# Mutations in a minibinder against an Alicyclobacillus universal stress protein

The binder covered a largely hydrophobic surface on a universal stress protein from Alicyclobacillus, made up of the target's C-terminal strand and the helices and loops around it. All structures and binding effects described here were computed, and confirming them would take experiments.

Target sequence: MNTVILAVDGSKPSEKAAASAADLLKHYPEARLIVVYAVHPAAFAGGGPVPPSVFEILDQEAQKLWERTRKVLDGLEERATFRTLTGHPVQVICSLAEQEHADLIVMGSHGRSAIDRVILGSVSHGVLNRAARPVLVVR

Starting binder, 69 residues: QPVPEVDFVFIFTYDKNDPEELESIKEILRFLRFLSENDGKEILYYTYDPEDGKRTELSAEEVEEFLNQ

Modelled complex:
């Protein structure tokens, strides 16, 4: 166990996923964590460049998210790298996992707006269908 | 008796001819078993076939057989 990717979005399942990643780091002293916040800029599909103000908002969201995640990691954050990546979340997470040769992807079962208790939101379902890496989904 | 709440879903595929990948998956399975035994976590295990997208649930016995490969 060398490289773990944790996908976060500020949802409750995402925070539980961060707690599980912390337990993994305690159990595997040689493991490092890449914490990724994958965002899809709202204006790309509208046919124009994304305004700079959207990226400023995304940066503020990312800072808040990292601060919350760092508290969950509780002293393990020195073994973690935080990344904010823009694009389709499924594509971004899977590409990062291949680039980093990740041994495991950890993520919440659903995002902020998921209402289906059956287990998987669209991002986690997409990652499971596309990733060539083991996936731990946390509920 | 209450219905168990599922805490984790672990879904994986592996190349049976790649012993490093196999060992990595076994490490994860041992960790998940540790969580189940010590924290009472309920865990579902699936293998995933990338050709047809089919997920096949593994029983506790099948997970143990996997660990003993």
């Amino acid at each position: 166990m060398n490289t773990v990717i944790l996908a976060v979005d500020g949802s409750k399942p995402s925070e539980k996923a961060a707690a599980s990643a912390a337990d993994l780091l305690k159990h595997y002293p040689e493991a490092r964590l890449i914490v990724v916040y994958a965002v899809h800029p709202a204006a790309f599909a509208g046919g124009g460049p994304v305004p700079p103000s959207v990226f400023e908002i995304l940066d503020q969201e990312a800072q808040k998210l990292w601060e919350r995640t760092r508290k969950v990691l509780d002293g393990l954050e020195e073994r973690a790298t935080f990344r904010t990546l823009t694009g389709h979340p499924v594509q971004v997470i899977c590409s990062l996992a291949e680039q980093e040769h990740a041994d495991l992807i950890v993520m919440g079962s659903h995002g902020r707006s998921a209402i289906d208790r059956v287990i998987l939101g669209s991002v986690s379902h997409g990652v499971l269908n596309r990733a060539a890496r083991p996936v731990l989904v946390v509920r | 008796q209450p219905v168990p709440e599922v805490d984790f879903v672990f879904i994986f595929t592996y190349d049976k001819n790649d012993p490093e990948e196999l060992e990595s998956i076994k490490e994860i399975l041992r960790f998940l078993r540790f969580l189940s035994e010590n924290d009472g976590k309920e865990i579902l295990y699936y293998t995933y076939d990338p050709e047809d997208g089919k997920r096949t649930e593994l029983s506790a016995e099948e997970v143990e057989e996997f660990l003993n490969q």

In the starting model, binder residues Asp7, Val9 and Ile11 formed backbone hydrogen bonds with target Arg139, Val137 and Val135, pairing the binder's first strand with the target's last. The binder's first helix lay against target residues including Leu24, His27, Tyr28, Leu104 and Leu136. Each design below was made by mutating the best design so far and was compared with it.

1. V9L, in the binder's first strand, came out level with the starting design in the prediction. Leucine kept the backbone hydrogen bond to target Val137 and added packing against that residue. The extra contact brought no evident benefit, and Val9 was retained.

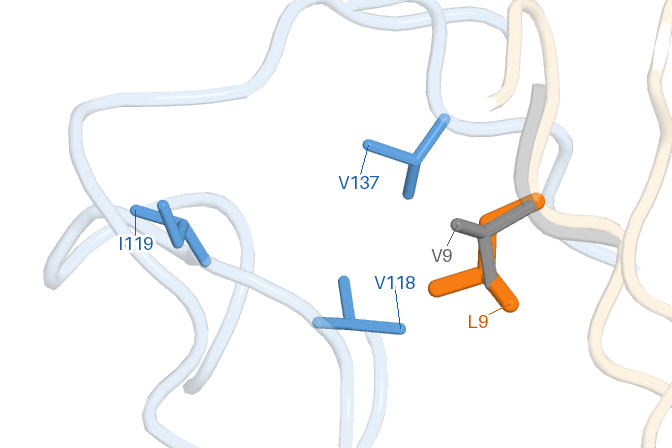
V9L near target Val118, Ile119 and Val137, with the old side chain in gray, the new one in orange and target residues in blue. The close-ups each come from a single predicted structure, whose polar contacts are dashed; the text follows the consensus of the predictions, so the two can differ.

2. I28V/F31L, in the first helix, underperformed badly in silico and was dropped. Binder Ile28 had rested against target Met1, Leu104 and Pro134, and Phe31 against Asp23, Leu24, His27 and Tyr28. The mutant could not be placed reliably on the target. Shrinking both side chains may have left the helix too little hydrophobic contact, but their effects were not separated.

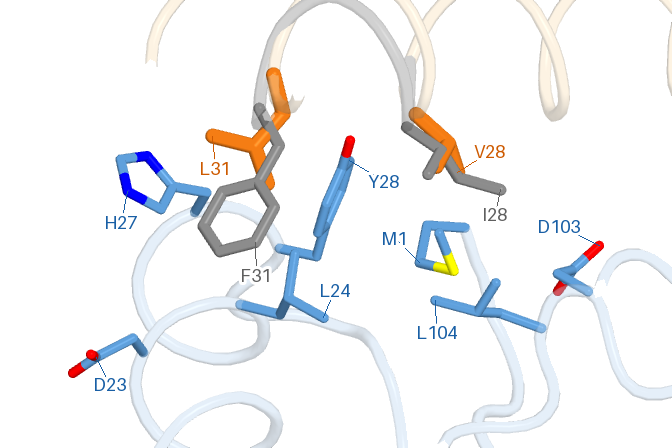
I28V/F31L with target Met1, Asp23, Leu24, His27, Tyr28 and Leu104.

3. Y48K, in the second strand, outperformed the starting design in silico and was carried forward. Tyrosine had made a hydrogen bond to target Asn129, whereas lysine bonded to the backbone of Leu128, Asn129 and Ala131. A target helix ends here, and its exposed carbonyl oxygens probably suited a positively charged amino group on a flexible side chain.

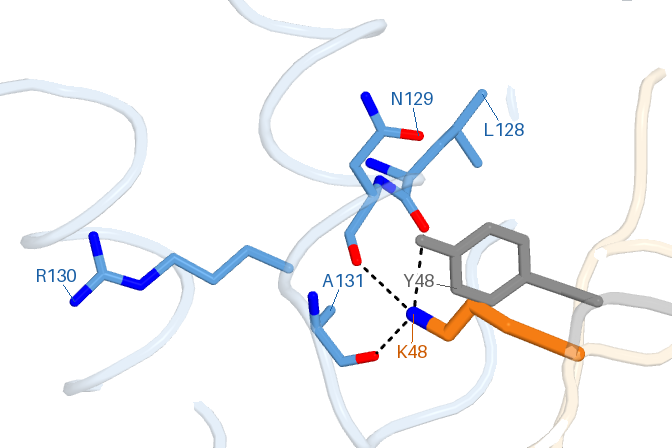
Y48K with target Leu128, Asn129, Arg130 and Ala131.

4. L44Q, also in the second strand, left the prediction essentially unchanged and was not kept. Leucine had packed against target Val118, while the polar glutamine found no lasting partner. Binder Val9, Tyr46 and Glu57 also lost contacts with target Val118, Asp116 and Arg117, respectively, suggesting that these interactions with the target loop contributed little.

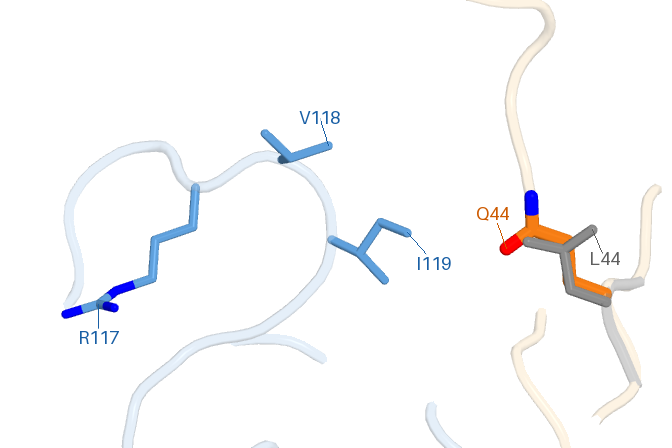
L44Q with target Arg117, Val118 and Ile119.

5. With F31W in the first helix, the design came out ahead in the prediction and became the best design so far. Phenylalanine had contacted target Asp23, Leu24, His27 and Tyr28. Tryptophan kept Leu24 and His27, gave up Tyr28, reached Ser20 and Leu136, and formed a hydrogen bond to Asp23. The larger indole ring, with its NH donor, plausibly suited a hydrophobic patch edged by an acidic residue.

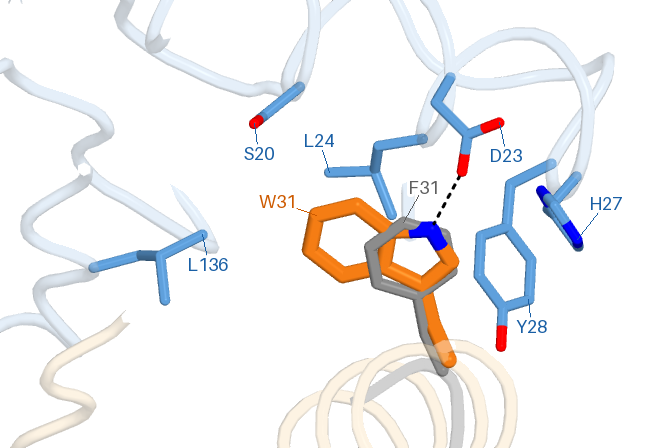
F31W with target Ser20, Asp23, Leu24, His27, Tyr28 and Leu136.

6. V6S, in the N-terminal loop, roughly matched the best design so far in silico. Valine had bonded to target Arg139 through its backbone, and serine also formed a hydrogen bond with that residue. Binder Tyr46 and Arg55 lost contact with target Asp116 and Ile115 at no apparent net cost. Val6 stayed.

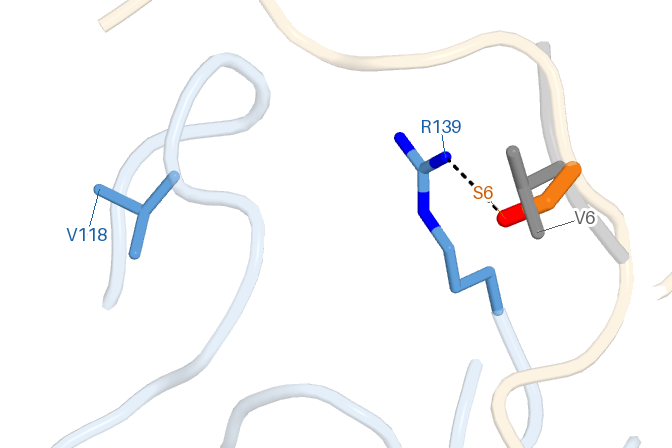
V6S with target Val118 and Arg139.

7. E27D/K48L, in the first helix and second strand, came out behind in the prediction and was discarded. Aspartate preserved glutamate's hydrogen bonds to target Met1 and Tyr28 but no longer packed against Met1, and binder Val6 lost its bond to target Arg139. Leucine, whose side chain cannot donate hydrogen bonds, only grazed target Leu128 and Ala131. Losing lysine's bonds to the target backbone was the likelier cause, although neither mutation was tested alone.

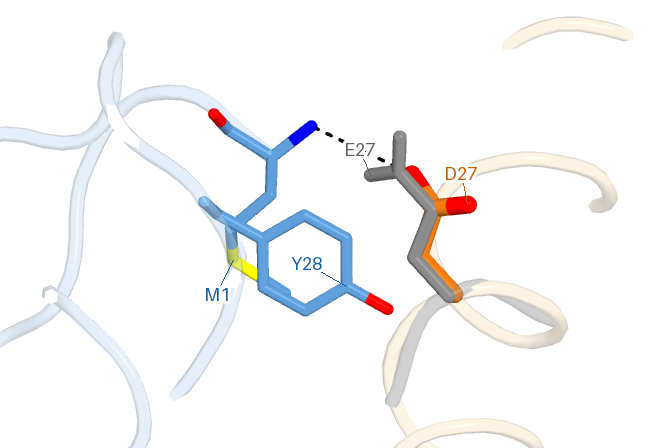
E27D with target Met1 and Tyr28.

8. E27R made no appreciable difference in silico, and Glu27 remained. Arginine kept the backbone hydrogen bond and packing with target Tyr28, lost the contacts with Met1 and formed a salt bridge with target Glu30. This helix position seemed to accept either charge, perhaps because each found a different partner.

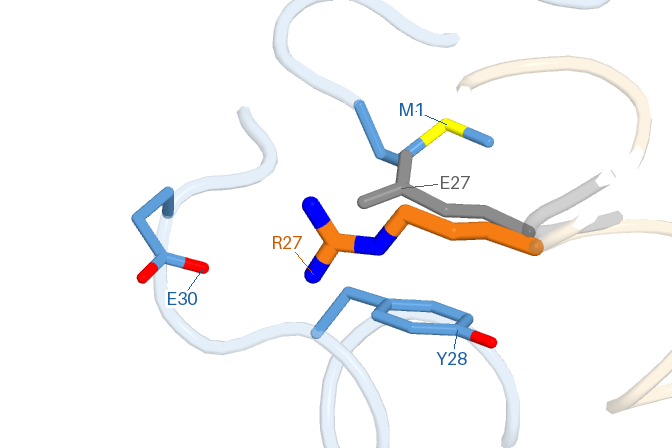
E27R with target Met1, Tyr28 and Glu30.

9. L32Q/K48Y, in the first helix and second strand, came out far behind in the prediction and was not pursued. Binder Leu32 had packed against target Leu136, and Lys48 had bonded to the target backbone, but the mutant gave no dependable binding arrangement. Tyrosine at 48 had been compatible with the starting complex, so placing a polar glutamine at a hydrophobic contact probably added to the cost of losing lysine.

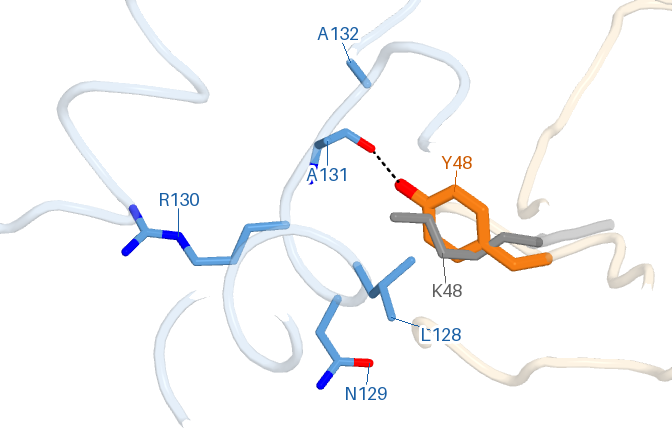
K48Y with target residues Leu128 through Ala132.

10. L32P underperformed by a wide margin in silico, and Leu32 was retained. The packing against target Leu136 disappeared, with no stable contact in its place. Elsewhere, binder Val6, Phe10 and Glu27 lost interactions, while Ile28 and Arg30 gained contacts with target Tyr28. Proline lacks the backbone NH that a helix relies on, so it may have distorted the first helix as well as removing a hydrophobic contact.

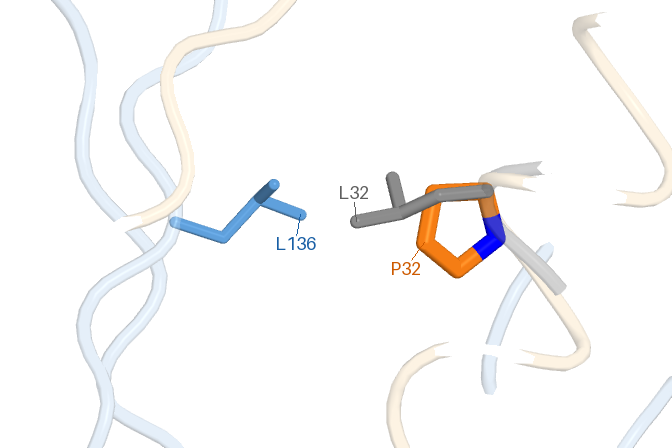
L32P with target Leu136.

11. I28T, in the first helix, was on a par with the best design so far in the prediction and was not adopted. Isoleucine had touched target Met1 and Leu104, and threonine reached only Leu104. New packing of binder Ser24 against target Asp103, and of binder Ile25 against target Pro134, may have compensated for the smaller, more polar side chain.

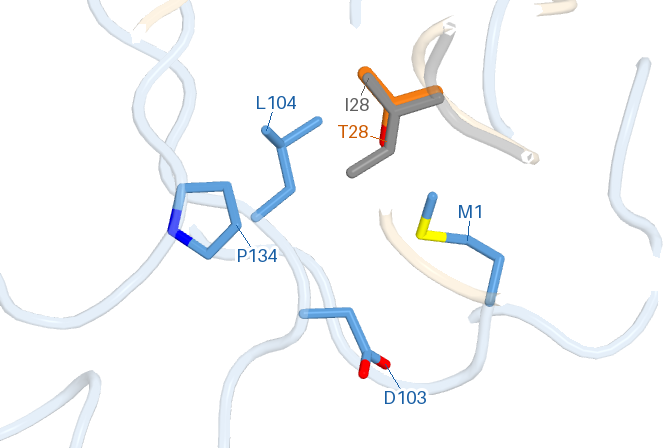
I28T with target Met1, Asp103, Leu104 and Pro134.

12. I11A, in the first strand, neither gained nor lost ground in silico and was set aside. Alanine gave up isoleucine's packing against target Leu128 but held the backbone hydrogen bond to Val135. Some contacts elsewhere also lapsed, including binder Phe34 with target His27. Strand pairing appeared to matter more here than side-chain bulk.

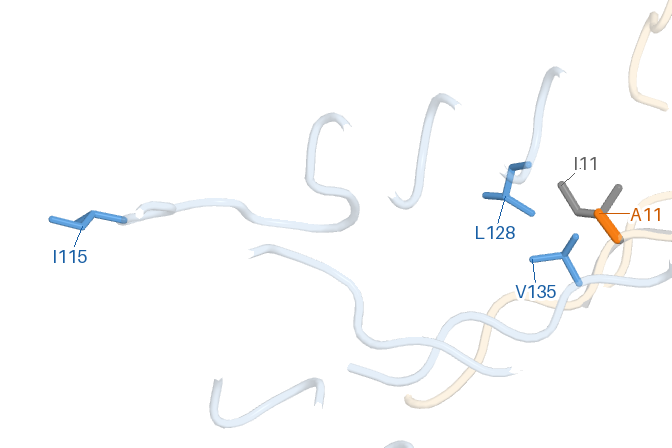
I11A with target Ile115, Leu128 and Val135.

13. V3L/I11V, in the N-terminal loop and first strand, outperformed the best design so far in silico, and both mutations were carried forward. Binder Val3 had packed against target Ile119, whereas leucine lay against Arg139 and formed a backbone hydrogen bond with Val118. Binder Val11 reproduced isoleucine's contacts with target Leu128 and Val135, while binder Val9 and Tyr46 lost contacts with target Val118 and Asp116. The new anchoring of the loop was a plausible explanation, but neither mutation was isolated.

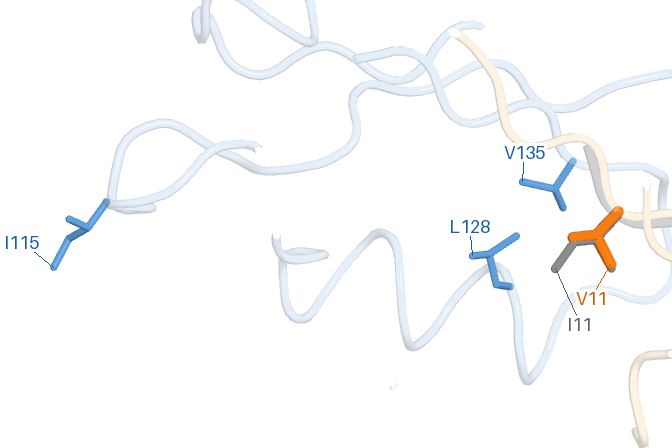
I11V with target Ile115, Leu128 and Val135.

14. D7V, just before the first strand, came out far behind in the prediction and was rejected. The contacts did not explain this: the backbone hydrogen bond to target Arg139 persisted, and binder Phe8 and Trp31 gained packing against target Ser20 and Tyr28. Aspartate may have supported the loop's shape or supplied a favorable charge near Arg139.

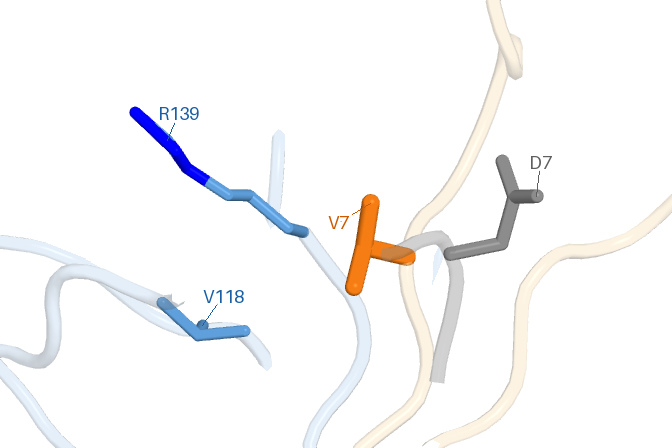
D7V with target Val118 and Arg139.

15. P4A, in the N-terminal loop, performed about as well in silico as the best design so far. Proline's backbone hydrogen bond to target Arg139 gave way to a marginal contact. Binder Leu3 gained a backbone bond to that arginine and packing against target Arg117, which may have offset the loss. Pro4 was kept.

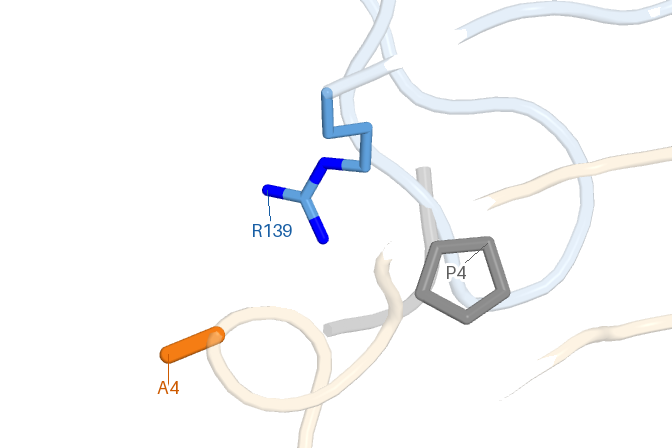
P4A with target Arg139, the old binder superimposed on the new pose.

16. T13I, in the loop after the first strand, came out even in the prediction and was not taken forward. Threonine had made no consistent contact, while isoleucine packed against target Ala132. As with V9L, a small added hydrophobic contact did not advance the design.

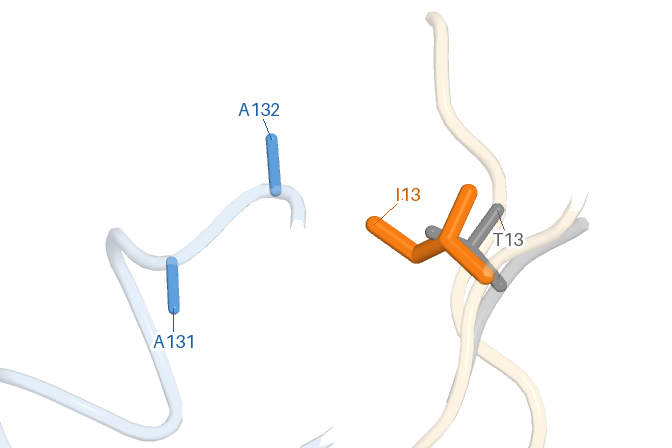
T13I with target Ala131 and Ala132.

17. I28V on its own had little effect in silico, so Ile28 stayed. Like threonine, valine kept the contact with target Leu104 and lost Met1, while binder Ile25 gained packing against target Pro134. This pointed to F31L, or the combination, as the source of the loss in design 2, although the surrounding binder sequence had since changed.

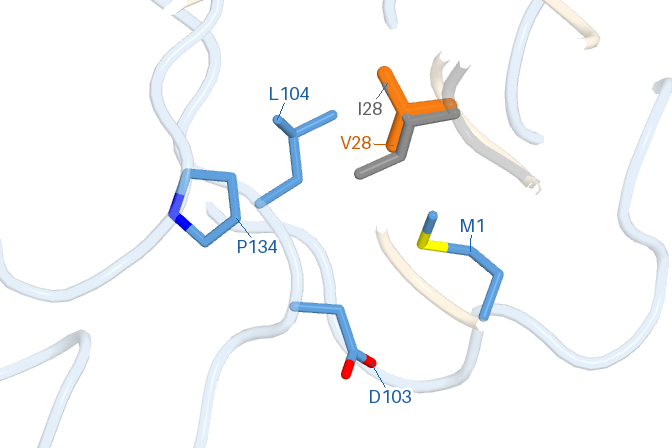
I28V with target Met1, Asp103, Leu104 and Pro134.

18. F34Y, in the first helix, was comparable to the best design so far in the prediction and was not retained. Both aromatic rings lay against target His27, and the added hydroxyl found no hydrogen-bond partner on the target.

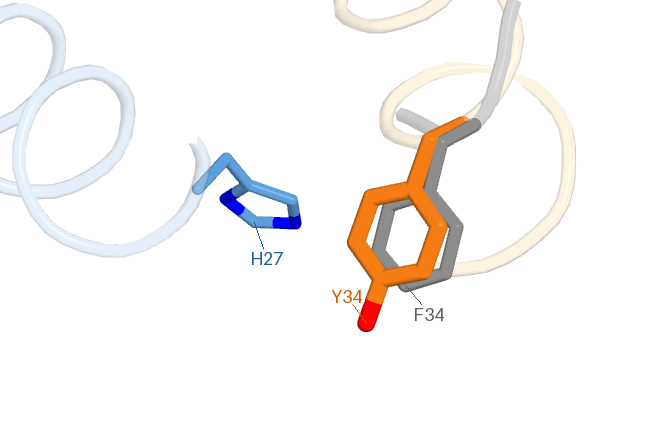
F34Y with target His27.

The best design overall was design 13, carrying V3L/I11V/F31W/Y48K. It far outperformed the starting design in silico, and its interface was predicted with confidence.

Final binder sequence: QPLPEVDFVFVFTYDKNDPEELESIKEILRWLRFLSENDGKEILYYTKDPEDGKRTELSAEEVEEFLNQ

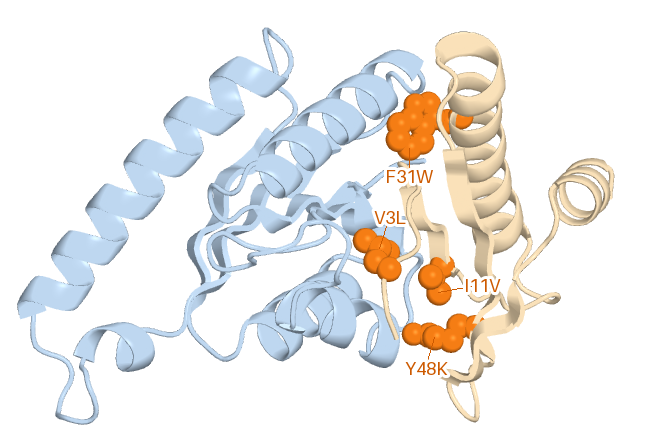
The whole final complex, with the target in pale blue, the binder in pale orange and side chains that differ from the start as orange spheres.

The predictions favored a binder that paired its backbone at positions 7, 9 and 11 with target Arg139, Val137 and Val135. Binder Phe8, Phe10 and Phe12 covered the adjoining hydrophobic surface, though they were never varied. The preferred side chains were tryptophan at 31, to pack between target Leu24, His27 and Leu136 while bonding to Asp23; leucine at 32, against target Leu136; and lysine at 48, to bond with the backbone at the end of a target helix. Aspartate was favored over valine at 7, and leucine at 3 with valine at 11 was favored as a pair.

The single mutations tried at binder positions 4, 6, 9, 11, 13, 27, 28, 34 and 44 made little predicted difference, even when they added contacts. The changes to avoid, according to the predictions, were proline and probably polar residues at 32, valine at 7, shrinking 28 and 31 together, and giving up lysine at 48.